Target, a transcriptional regulator of the Spx/MgsR family from Gammaproteobacteria: MTITLYGINNCDTVKKAMKWLDNAGIEYTFHDYKKAGLSESLFDEFASNIALDVLINKRSTTYRNLSDDVKAQFSLSTITPEVLAQPTLLKRPIMHMNGNYKVGFKAADYQEYFDNA

Starting nanobody: QVKLEESGGGLVQAGGSLRLSCAASGSTLSTYLIGWFRQAPGKEREFVADIRWSSGSTYYADSVKGRFTIYRDNYKNTVYLQMNSLKPEDTAVYYCNAYDDNSQEDYWGQGTQVTVSS

The site is rich in basic side chains, and the binder meets it in two main places. Around the target's N57 to R64, binder D50 forms salt bridges with both R59 and R64, while F37, N97 and Y99 also contact that R59. Farther along, CDR3 lies against the target's T13, K16 and L90 to R92. Numbering runs sequentially along each chain. All structures and binding effects here are computed, and none is measured.

Design 1 makes the swaps N97Q and S103H, both in CDR3. The call: predicted binding is down. Originally N97 hydrogen-bonds to target R59, and the backbone of S103 to target T13. The variant cannot be placed reliably, so contacts do not explain the drop.

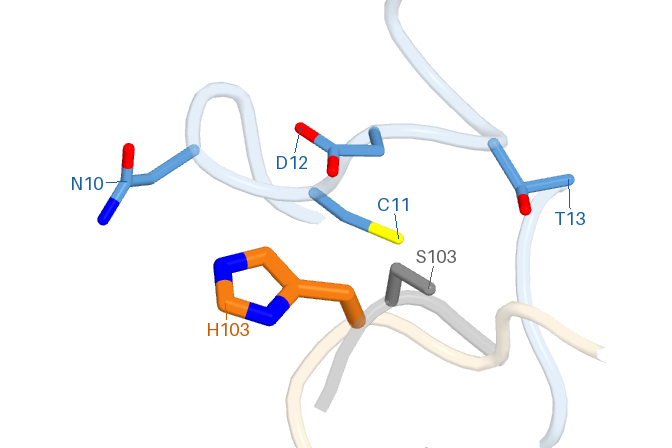
S103H beside target N10 to T13, with the old side chain gray, the new one orange and the target's residues blue. Here and below, any dashes link polar atoms that lie close in one sampled model; the description keeps to bonds found in a majority of the models.

Design 2, D50S with N102E, is a large predicted loss for binding. It removes the CDR2 carboxylate that bridges target R59 and R64, and adds one in CDR3, where the backbone of N102 bonds to target R92. Losing the bridges is a plausible cause, but the pose is uncertain and the swaps are not separated.

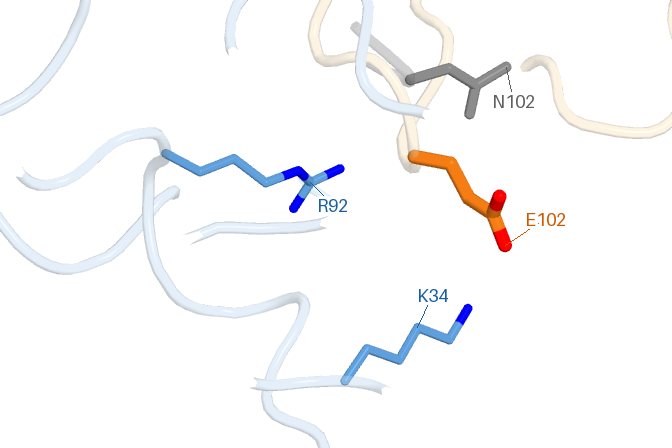
N102E with target K34 and R92.

In design 3, R52D and S103T make for a worse binder in the prediction. In CDR2, R52 hydrogen-bonds to target T61, whereas the shorter D52 finds no lasting partner. Binder T103 keeps the backbone bond to target T13 and adds packing on D12, evidently too little to put the pair ahead.

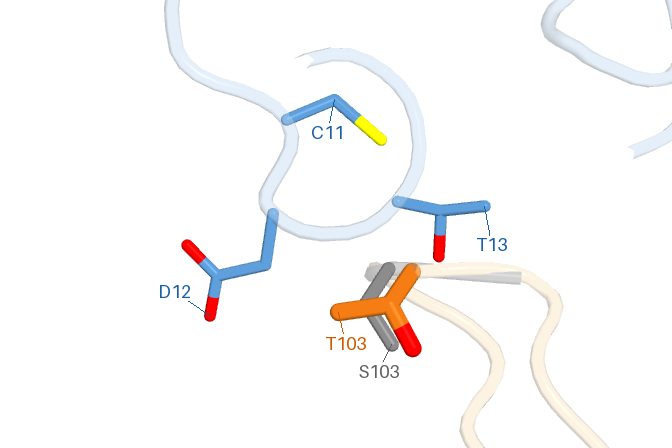
S103T with target C11, D12 and T13.

Design 4 bears L33P and Y59R, and its complex is likely far looser than the starting one. L33, in CDR1, only grazes target R59 and R64, while Y59, in CDR2, rests on that R64. No dependable pose emerges. Proline may distort the loop, or the new arginine may be repelled by the target's own.

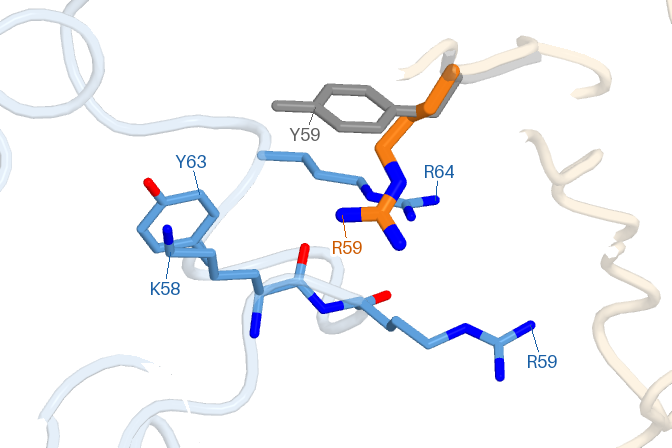
Y59R laid onto the earlier design's pose, with target K58, R59, Y63 and R64.

Design 5, L33W, is predicted to outperform the starting nanobody. Where leucine hardly reaches the target, tryptophan lies against T61 and R64 and hydrogen-bonds to T61. The indole suits this spot, offering a broad face for an arginine and an NH for a hydroxyl. Binder R52 loses its bond to target T61, while D101 gains one. This design becomes the incumbent.

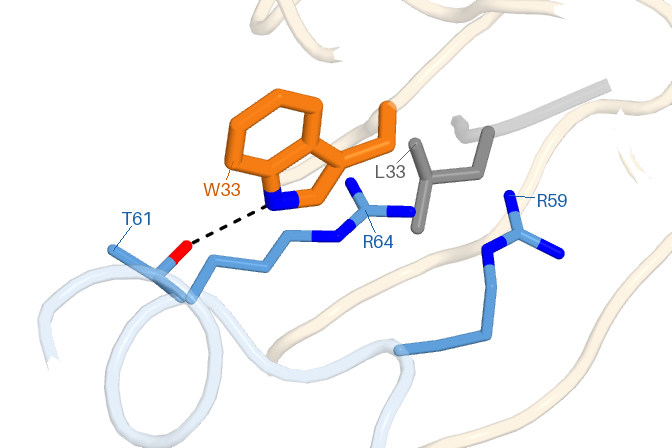
L33W with target R59, T61 and R64.

For design 6, R52L with D106E, the call is that predicted binding is up. Binder position 52 merely brushes target T61 before and after. In CDR3, D106 has no stable partner in the incumbent, but the longer E106 forms a salt bridge with target R59. Extra reach may help, as may shedding a positive charge near a basic surface. Both swaps are carried forward.

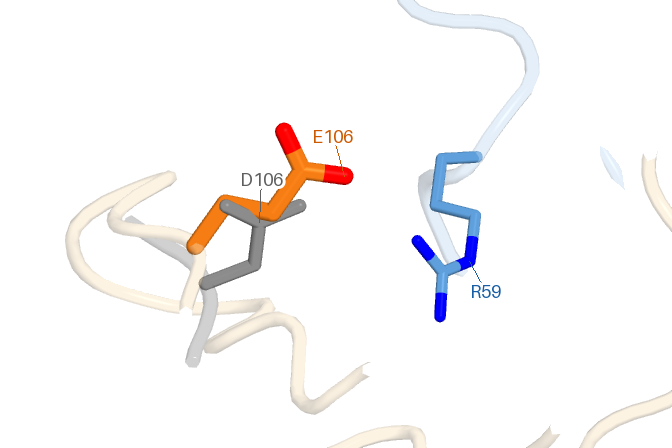
D106E with target R59.

Design 7, Y59S, is predicted to be roughly binding-neutral. The tyrosine's packing on target R64 gives way to a hydrogen bond from serine to the same residue, and binder D101 picks up contact with target S60. The trade appears even, and the incumbent keeps Y59.

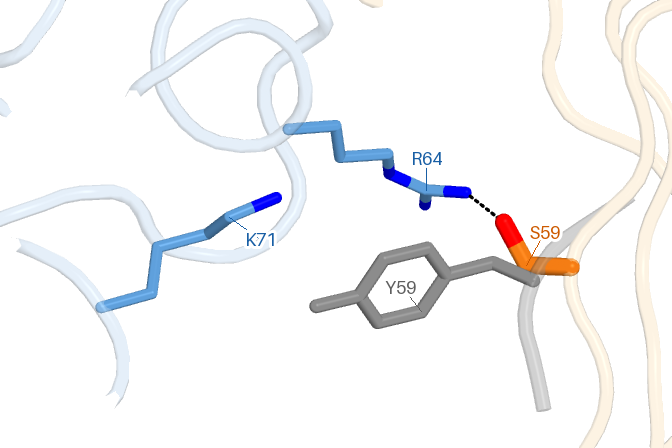
Y59S with target R64 and K71.

In design 8, S103H alone makes for a worse modelled binder. Histidine keeps the backbone bond to target T13, lies against D12 and bonds to its backbone. Its neighbors change too. Binder D101 gains contacts with target S60 and R92 but loses some with T61, and binder E105 loses its bond to target T13 and sits near the like-charged D12. The ring may unsettle the loop by more than its own contacts repay.

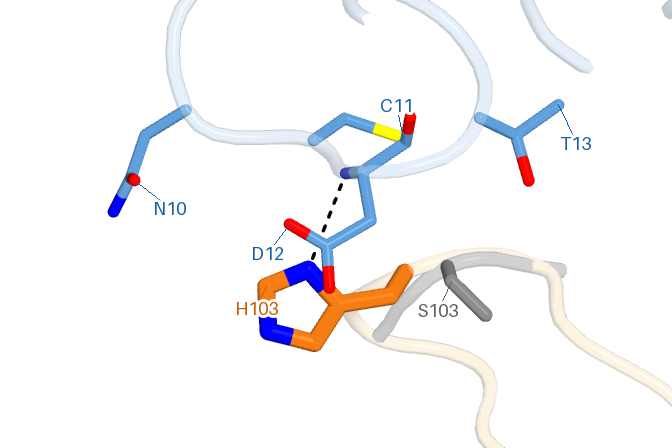
S103H with target N10 to T13.

With D50Q and N102L, the complex of design 9 is likely much looser than the incumbent's. Binder L102 preserves the backbone bond to target R92. Neutral Q50, however, offers only a hydrogen bond to target R64 in place of salt bridges to R59 and R64. The missing charge is the likelier cause, though the swaps come together.

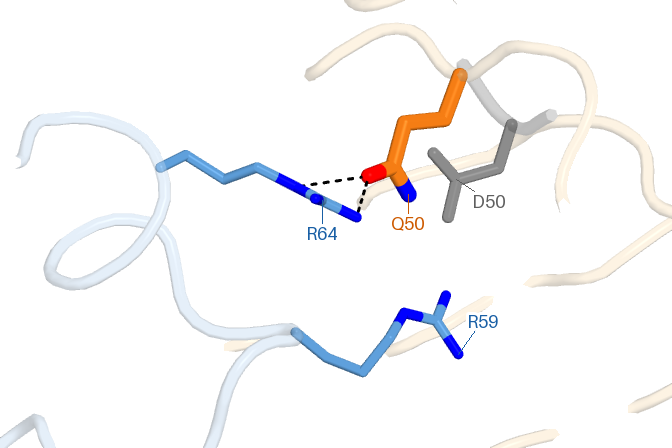
D50Q with target R59 and R64.

Design 10, Y59R on its own, is predicted to underperform the incumbent. The new arginine still lies on target R64, but brings positive charge close to it and to target R59, and binder D50 loses its bridge to the latter. Since serine is tolerated here, repulsion is a better explanation than loss of the ring.

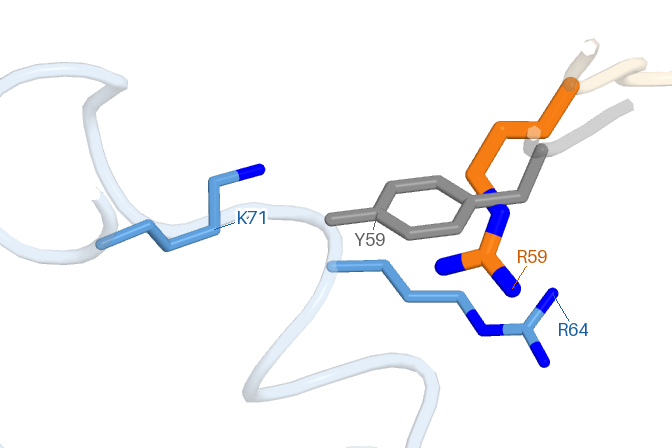
Y59R with target R64 and K71.

The call for design 11, D50Y with Y59F: predicted binding is sharply down. Phenylalanine keeps the ring that rests on target R64, but tyrosine puts a bulky neutral group where D50 pairs with the target's two arginines. Suspicion falls on position 50, though there is no trustworthy pose to confirm it.

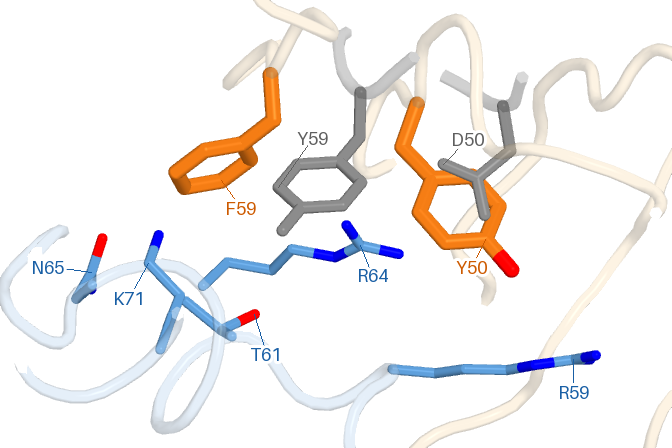
D50Y and Y59F with target R59, T61, R64, N65 and K71.

Design 12, W33Y with N97R, is expected to be a large loss for binding. It replaces the indole that covers target T61 and R64, and puts arginine where N97 hydrogen-bonds to target R59. Charge repulsion is plausible, but the variant's placement is too uncertain to show what happens.

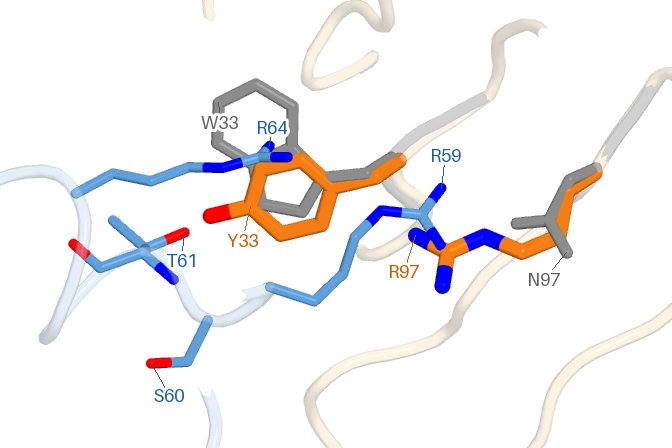
W33Y and N97R laid onto the earlier design's pose, with target R59, S60, T61 and R64.

In design 13, W33Q and D101Q make for a worse predicted binder. Q33 bonds to the backbone of target R59 but lacks the indole's hold on T61 and R64. In CDR3, Q101 contacts target S60 and the backbone of R59 and T61, while giving up the aspartate's packing and side-chain bond with T61. Together they seem to leave that threonine poorly held.

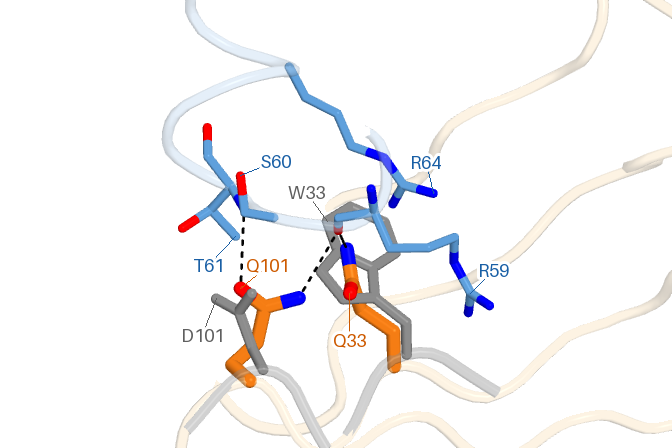
W33Q and D101Q with target R59, S60, T61 and R64.

Design 14 bears N102W and N103's amide in place of serine (S103N), and its complex is likely tighter than the incumbent's. Both positions keep their backbone bonds, to target R92 and T13 respectively. W102 also spreads over target I8 and N10 and bonds to the backbone of N10, while N103 lies against target D12 and bonds to its backbone. Histidine makes similar D12 contacts without benefit, which hints that the indole matters more, but neither swap is isolated. Both pass into the new incumbent.

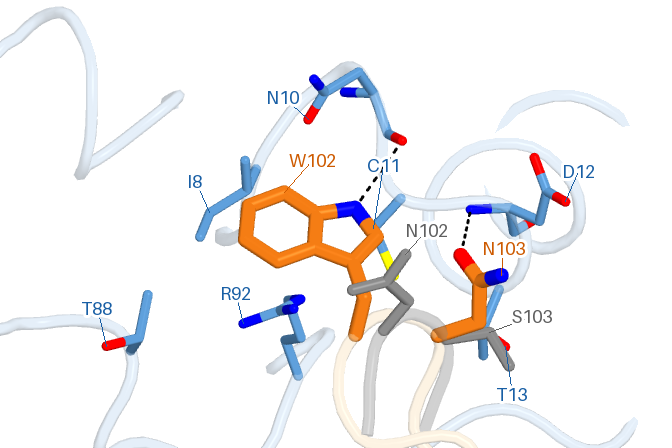
N102W and S103N with target I8, N10 to T13, T88 and R92.

Design 15, D50S alone, is predicted to underperform the incumbent. Serine keeps a hydrogen bond to target R64, but the salt bridges to R59 and R64 are gone. This single swap supports the inference that position 50 needs its negative charge.

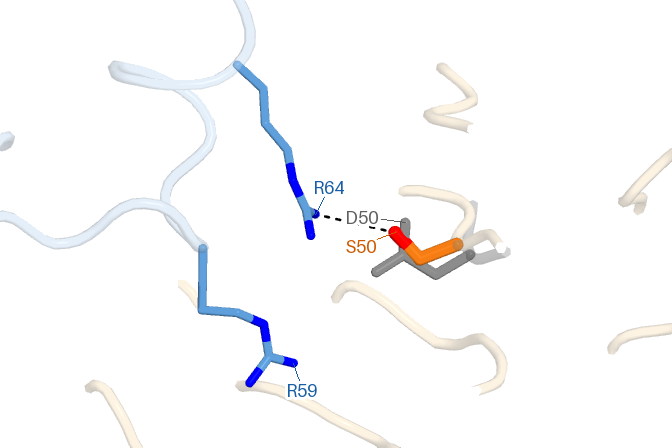
D50S with target R59 and R64.

For design 16, L52D with W102Y, the call is that predicted binding is down. Binder position 52 still only skims target T61. Y102 contacts target N10 and C11 and keeps the backbone bond to R92, but no longer covers I8. Elsewhere, binder W33 loses its packing on target T61, and Y59 gains a bond to the backbone of target R64. Either lost nonpolar contact could account for the drop.

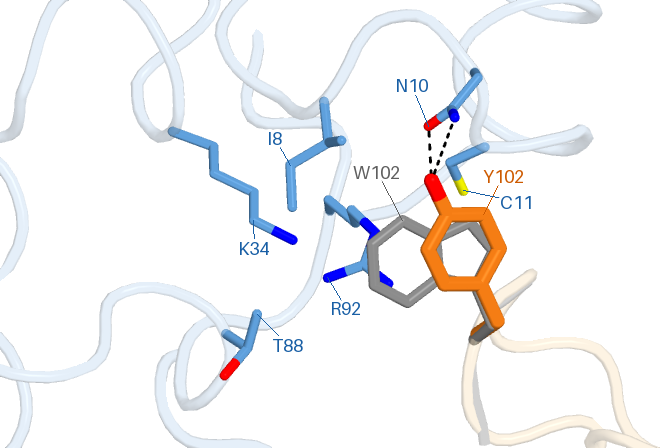
W102Y with target I8, N10, C11, K34, T88 and R92.

The best overall is design 14, carrying L33W, R52L, N102W, S103N and D106E. It is predicted to bind far better than the start, with a confidently modelled interface.

Final sequence: QVKLEESGGGLVQAGGSLRLSCAASGSTLSTYWIGWFRQAPGKEREFVADILWSSGSTYYADSVKGRFTIYRDNYKNTVYLQMNSLKPEDTAVYYCNAYDDWNQEEYWGQGTQVTVSS

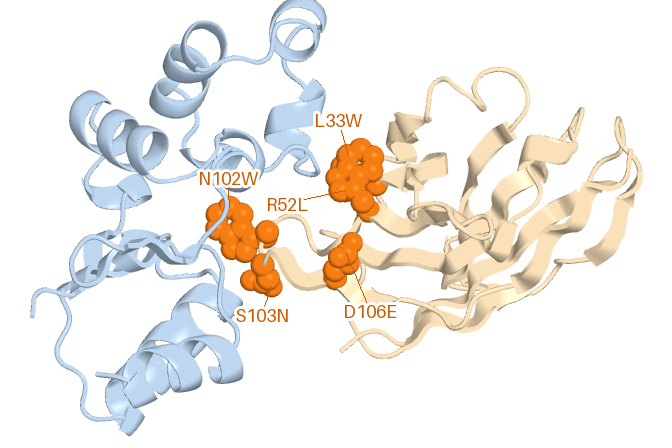
The final complex, target pale blue and binder pale orange, with side chains that differ from the start as orange spheres.

The predictions favor a binder that surrounds the target's R59 and R64 with acidic and aromatic side chains. Aspartate at binder position 50 bridges both, and every replacement tried belongs to a design that scores lower. Glutamate at 106 adds a bridge to target R59, which binder F37, N97 and Y99 also hold. Tryptophan at 33 covers target T61 and R64, with binder D101 sharing the grip on T61. Position 59 accepts tyrosine or serine, and leucine at 52 serves with little contact.

Along CDR3, the favored combination is tryptophan at 102, over target I8 and N10, and asparagine at 103, against target D12. Beside them, binder Q104 holds target L90 to R92, and E105 pairs with target K16.

The predictions argue against neutralizing position 50, placing arginine at binder position 59, or putting histidine at 103. Less certainly, because the swaps come in pairs, they discourage arginine at 97, aspartate at 52 and smaller side chains in place of either tryptophan.